Interviewer: The target is a bacterial TIGR02436 family protein.

Its sequence: MNNEKRGILLDKSYAFAVRIAKLAKFLRENNEYVLNRQLLRSGTSIGALIREAEYAQSLSDFISKLSIALKEANETNYWISLLYDTDYLDKKMKDSFEKDCNEIIAILITSIKTSKTKVKGKAS

The starting minibinder: MSLEERILAIFDKYEGEIDDKTNKIFDKILEKQLKKLNPDTPLTEQISTLNDIKDDIDEKVPNPSKGVNKVADDLYDLIIKVIKEH

Folding the sequences together gives this model.
Amino acid sequence: MNNEKRGILLDKSYAFAVRIAKLAKFLRENNEYVLNRQLLRSGTSIGALIREAEYAQSLSDFISKLSIALKEANETNYWISLLYDTDYLDKKMKDSFEKDCNEIIAILITSIKTSKTKVKGKAS
Amino acid sequence: MSLEERILAIFDKYEGEIDDKTNKIFDKILEKQLKKLNPDTPLTEQISTLNDIKDDIDEKVPNPSKGVNKVADDLYDLIIKVIKEH
Repeated sequence: MNNEKRGILLDKSYAFAVRIAKLAKFLRENNEYVLNRQLLRSGTSIGALIREAEYAQSLSDFISKLSIALKEANETNYWISLLYDTDYLDKKMKDSFEKDCNEIIAILITSIKTSKTKVKGKAS
Repeated sequence: MSLEERILAIFDKYEGEIDDKTNKIFDKILEKQLKKLNPDTPLTEQISTLNDIKDDIDEKVPNPSKGVNKVADDLYDLIIKVIKEH
């Protein structure tokens, strides 16, 4: 992953974490505590893992951290869909959060694939 | 300031707005959760611990007062700050 894409991933995942925290505050204010805590935990873990990956001990460790971030991003999409299907989000908000999350997912997938190619090249 | 000190500062800030029974519950939550933190604690565990504190509050303090809600709001803000600072 080049420096430009790394900066984009860091910025997007942080901006997403901020949006998730604001949504979690709103849900709590509206007496939703169950889905709220799942959303906050998965949504903020994405950015935390991406930032830890900057200090990974090896390329293998880097891939592992991004793979976990990808899992958390997919889980976050699940909670967003469930909040929409239970009428806590309208369609506009659902689509907006999913758009942001899917942009992060796309970068994560590309970065993991590129890094796995580098691991195979080094091993040989 | 250490993350432990920052967490304690949030609870201290609103202590006078929160009843004694609830503050005693908070003391037990903090005693349990702050054990997880030291200078070498990785970011993901820092965020997990902050989430665990918030989850414990929501579970153990039903029908939260305005003061409790202020603690919760500052914990959300702290999660975001800790991510950005790393």

Designer: All structures and binding outcomes here are predictions, with no measurements behind them.

Interviewer: What does the binder swap V68L do?

Designer: Predicted binding is weaker. Either side chain, on helix 4, only grazes target R28. Elsewhere, binder D58 loses target Y33 and binder I83 loses target T44, so the larger leucine may disturb the fit indirectly.

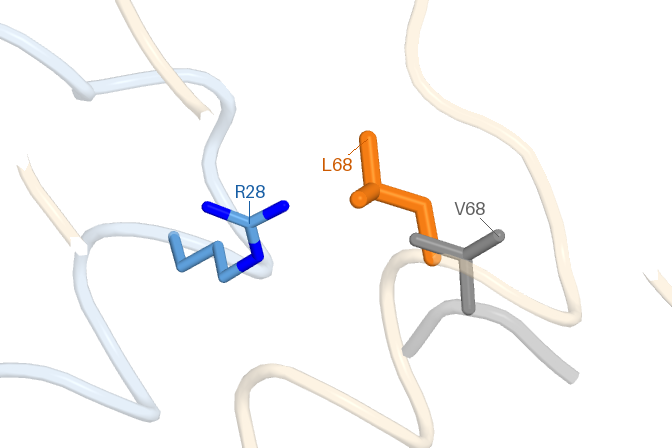
V68L near target R28, with the old side chain gray, the new one orange and the target blue. Only one of the repeated predictions is pictured each time, with dashes for its possible hydrogen bonds; the text goes by what most predictions agree on, which may be fewer bonds.

Interviewer: And L43Q, on helix 3?

Designer: Predicted affinity decreases sharply. Leucine lies against target A48, R51 and E52, with a backbone hydrogen bond to E52. The glutamine variant cannot be placed reliably; a polar amide probably substitutes poorly for that nonpolar packing.

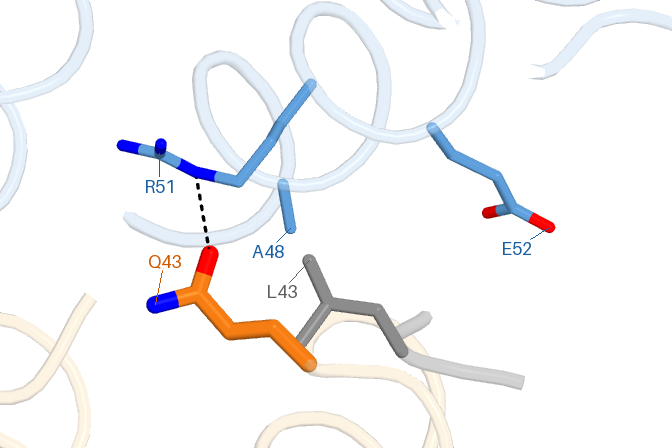
L43Q beside target A48, R51 and E52.

Interviewer: What about I79Y?

Designer: It is predicted to be very damaging. This helix 4 isoleucine rests on target T44. Tyrosine may be too bulky there, though no trustworthy structure emerges to confirm it.

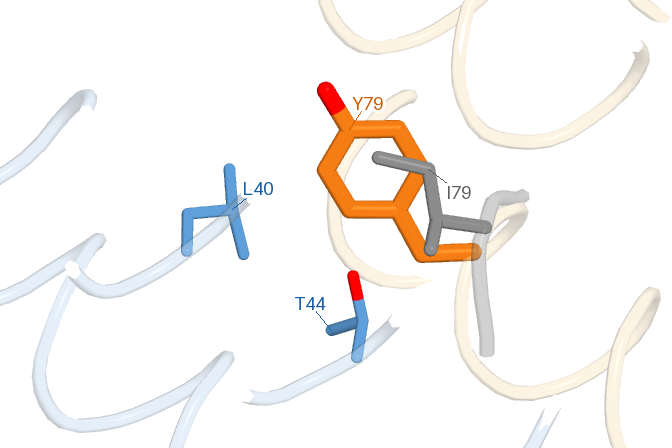
I79Y with target L40 and T44.

Interviewer: How does L43S/K54E fare?

Designer: Predicted binding is far weaker. Serine only brushes target A48 and E52, while binder position 54 shifts from target L40 to R37. Lost leucine packing would fit the L43Q result, but either swap could contribute.

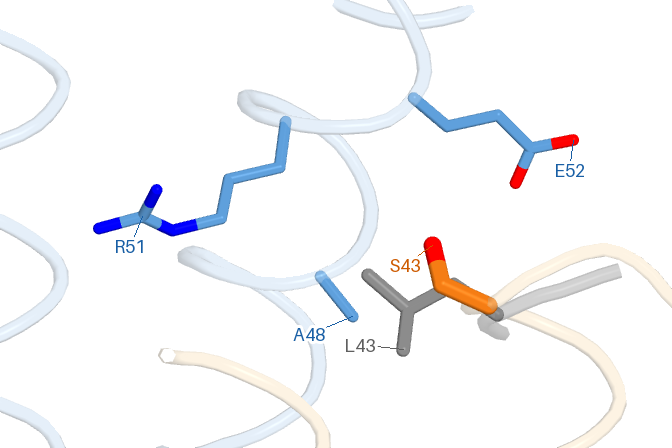
L43S with target A48, R51 and E52.

Interviewer: And T44S/S48K?

Designer: The pair is predicted to destabilize the complex. Without threonine's methyl group, binder position 44 keeps target L49 and a hydrogen bond to E52, but stops nestling against A48 and E52. The lysine also brings positive charge near target R41. Both are plausible costs.

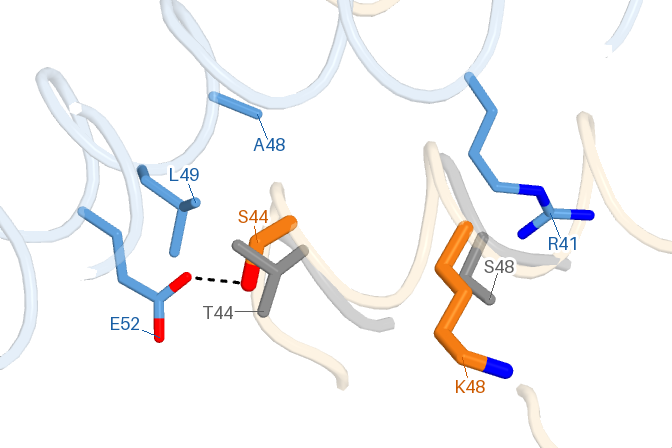
T44S/S48K with target R41, A48, L49 and E52.

Interviewer: What happens with K54L?

Designer: Predicted affinity increases, and this replaces the starting design as the incumbent. Lysine lay against target L40; leucine meets target R37. That arginine also gains hydrogen bonds with binder N51 and a salt bridge with binder D55. Removing a positive charge from helix 3 probably suits this arginine-rich surface.

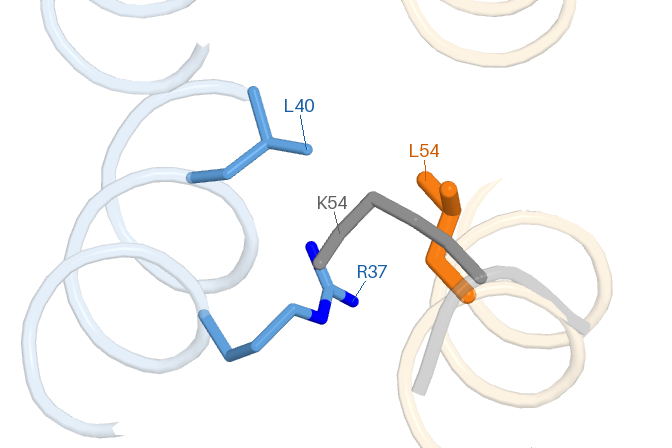
K54L beside target R37 and L40.

Interviewer: What does N51E/D55E do from there?

Designer: It is predicted to be tolerated, without gain, so the incumbent stays. Binder E51 trades hydrogen bonds with target R37 for one with target T44. Binder E55 keeps the salt bridge to target R41 but loses the one to R37. Gains and losses may cancel.

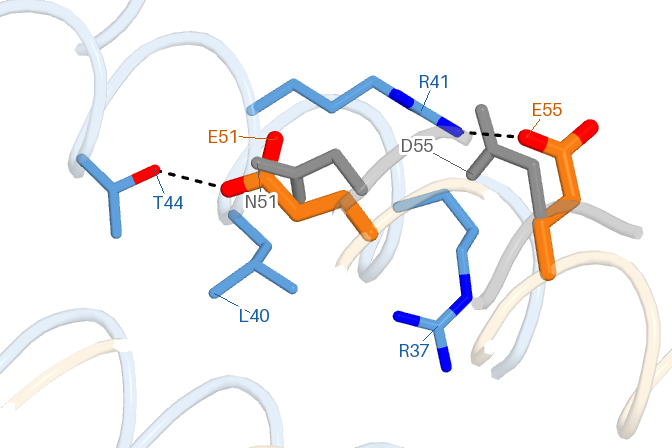
N51E/D55E with target R37, L40, R41 and T44.

Interviewer: And the step T44S/L54K?

Designer: Predicted binding is weaker. Serine again gives up packing against target A48 and E52. The restored lysine sits near the like charge of target R28, and target R37 loses its bonds to binder N51 and D55. The reversal alone might account for the result.

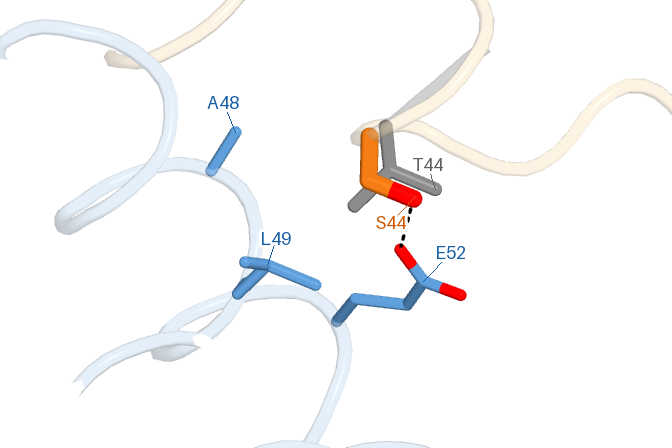
T44S beside target A48, L49 and E52.

Interviewer: What about D52I?

Designer: That is predicted to be very harmful. The helix 3 aspartate forms a salt bridge with target R41, whereas isoleucine finds no lasting partner. That charge pair appears important.

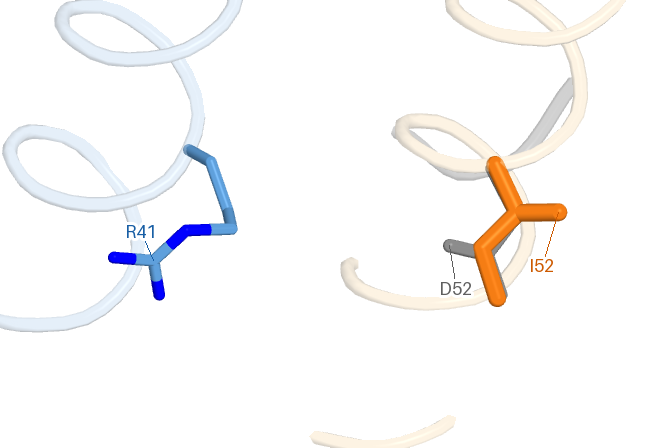
D52I near target R41.

Interviewer: How about N51S/D58E?

Designer: Predicted affinity decreases steeply. In the incumbent, N51 hydrogen-bonds to target R37 and D58 pairs with target R28. Altered side-chain lengths could spoil both, but the variant's placement is too uncertain to tell.

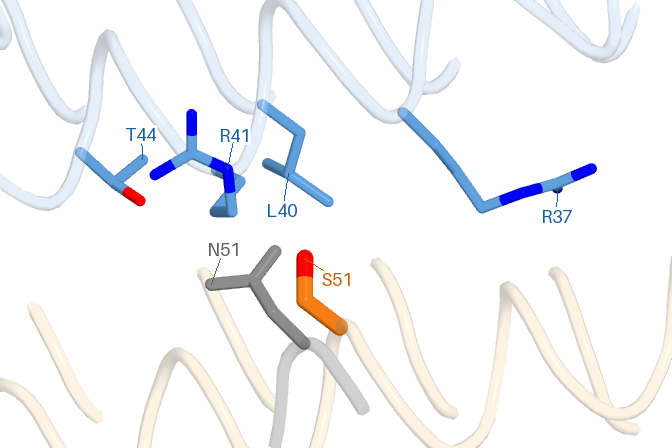
N51S with target R37, L40, R41 and T44.

Interviewer: And S48W/Y76Q?

Designer: The pair is predicted to be harmless but no better, and is not kept. Tryptophan adds a hydrogen bond to target S45. On helix 4, glutamine loses tyrosine's contacts with target A24 and N36, retains K25 and L40, and bonds to the A21 backbone. The tyrosine ring seems dispensable, at least in this combination.

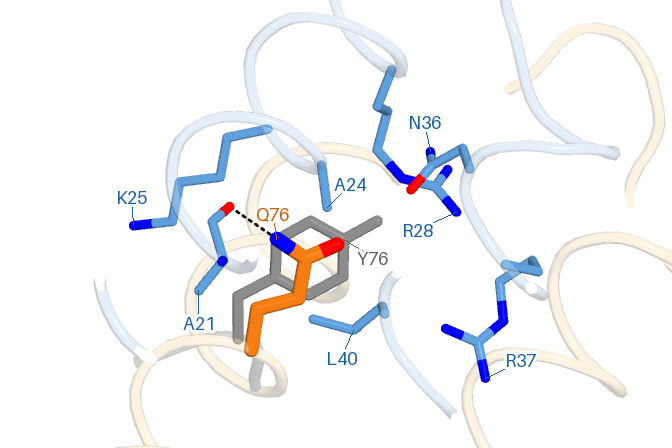
Y76Q among target A21, A24, K25, N36 and L40.

Interviewer: What does I47G do?

Designer: Predicted affinity is essentially unchanged, and the incumbent stays. Glycine loses the contact with target A48, while binder H86 picks up target Y55. The isoleucine apparently contributes little that cannot be offset.

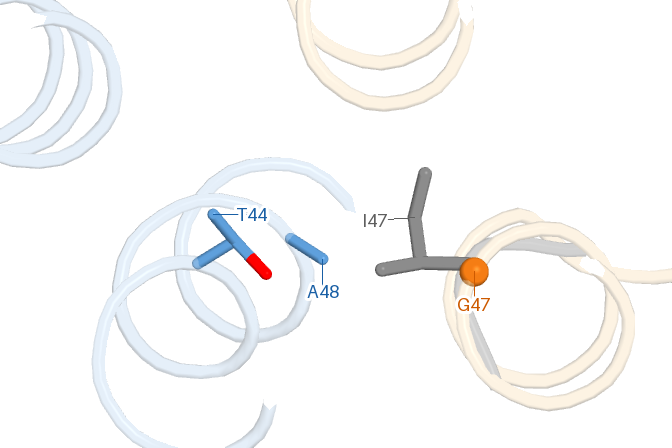
I47G near target T44 and A48.

Interviewer: And I47V/L54M?

Designer: This step is predicted to stabilize the complex, and both swaps carry forward. Valine touches target T44 as well as A48, and flexible methionine reaches target L40 as well as R37. A closer fit along helix 3 may explain it, though neither swap can be credited alone.

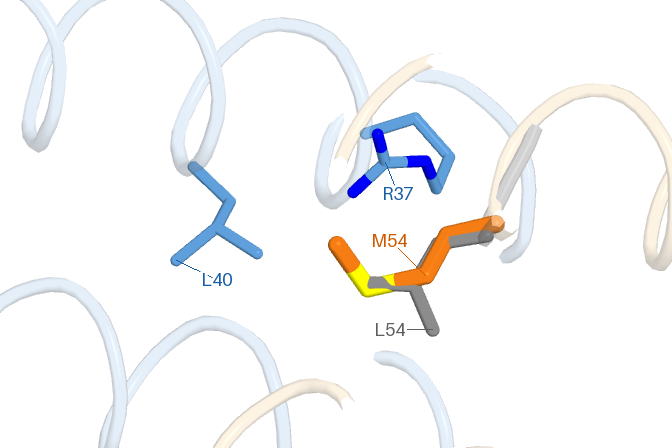
L54M beside target R37 and L40.

Interviewer: How does T44M/I80F compare?

Designer: Predicted binding is much weaker. Methionine shifts toward target S45, losing A48 and the side-chain hydrogen bond to E52. Phenylalanine keeps target Y14, V18 and A21 but loses A17, and binder H86 leaves target R51. Either larger side chain may fit its site badly.

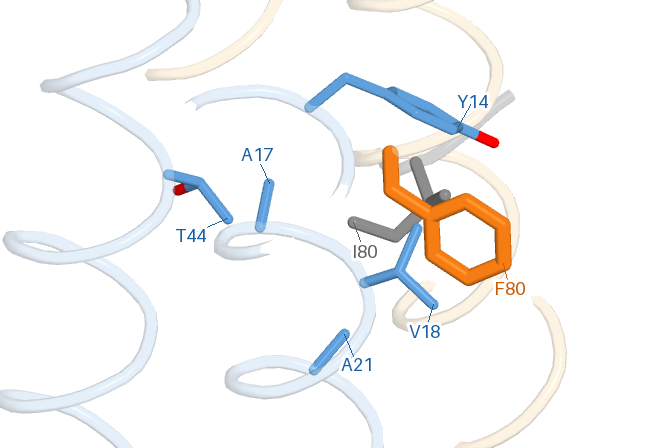
I80F with target Y14, A17, V18 and A21.

Interviewer: What about Y76I?

Designer: It is predicted to be advantageous and joins the incumbent. Isoleucine gives up target A24 and the hydrogen bond to N36, keeps K25 and L40, and gains A21. Binder D73 also no longer sits near the like charge of target E29. A compact hydrophobic side chain may seat helix 4 better.

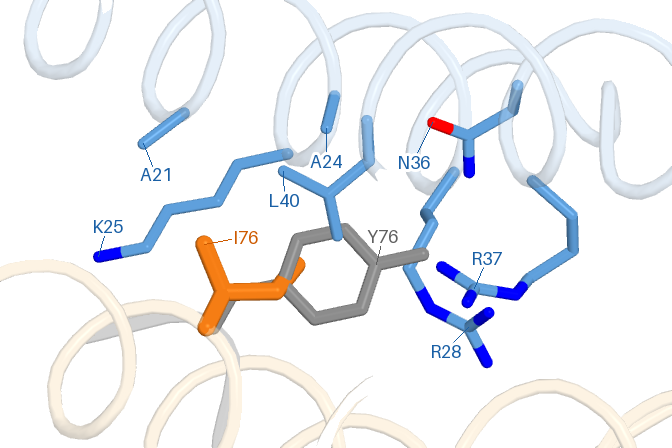
Y76I among target A21, A24, K25, N36 and L40.

Interviewer: And N51Q/D58W?

Designer: Predicted affinity decreases greatly. Glutamine hydrogen-bonds to target R41, T44 and S45 but abandons R37. Tryptophan covers target Y33, V34 and R37 but cannot replace aspartate's salt bridge to R28. The new contacts seemingly fail to repay those losses.

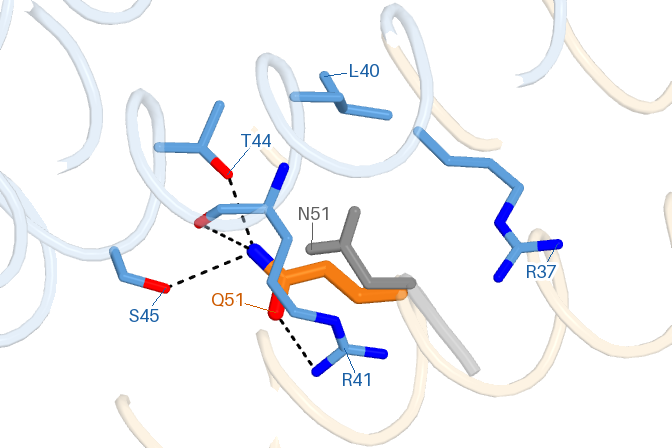
N51Q with target R37, R41, T44 and S45.

Interviewer: What does N51E do alone?

Designer: It is predicted to be harmful. Glutamate touches target L40 and R41 and bonds to target T44, but loses asparagine's hydrogen bonds with R37 and R41. It was tolerated alongside D55E in an earlier incumbent, so its cost probably depends on its surroundings.

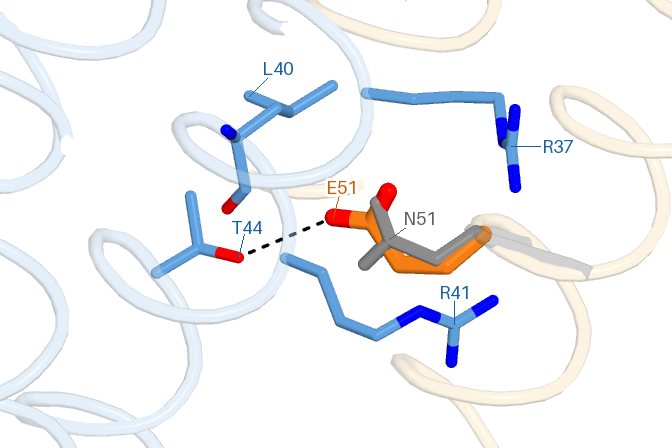
N51E with target R37, L40, R41 and T44.

Interviewer: Which design comes out best overall?

Designer: The one carrying I47V/K54M/Y76I, whose predicted binding is far stronger than the starting design's, with a confidently modelled interface.

Its sequence: MSLEERILAIFDKYEGEIDDKTNKIFDKILEKQLKKLNPDTPLTEQVSTLNDIMDDIDEKVPNPSKGVNKVADDLIDLIIKVIKEH

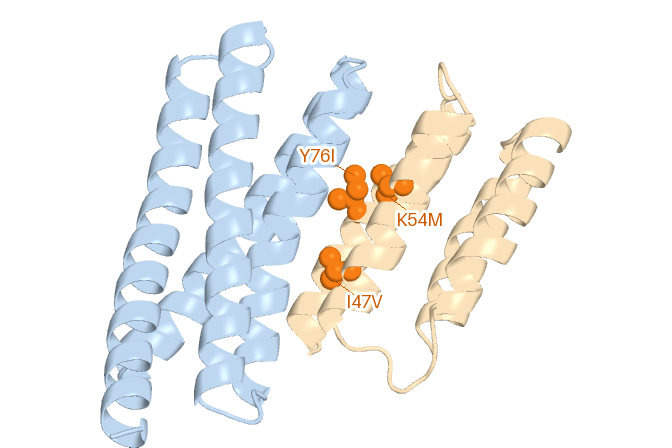
The final complex, with the target pale blue, the binder pale orange and the side chains changed by I47V/K54M/Y76I as orange spheres.

Interviewer: So what does this target want from a binder?

Designer: The predictions favor acidic and polar partners for its basic residues. On helix 3, binder D52 and D55 pair with target R41, binder D55 and N51 engage target R37, and binder D58 pairs with target R28. On helix 4, binder D77 meets target K25.

They also favor well-fitted nonpolar packing. That means leucine at binder position 43 and threonine at 44, whose hydroxyl also bonds to target E52. It means methionine or leucine at binder position 54, and isoleucines at 76, 79 and 80, over target Y14, A21, L40 and T44. Binder position 47 is more forgiving, with valine in the best design.

They disfavor positive charge near the target's arginines, polar replacements for binder L43, losing binder D52, and extra bulk at binder positions 68 and 79. Replacing binder N51 is risky, as is changing its T44, D58 or I80, though the evidence for those three comes only from paired swaps.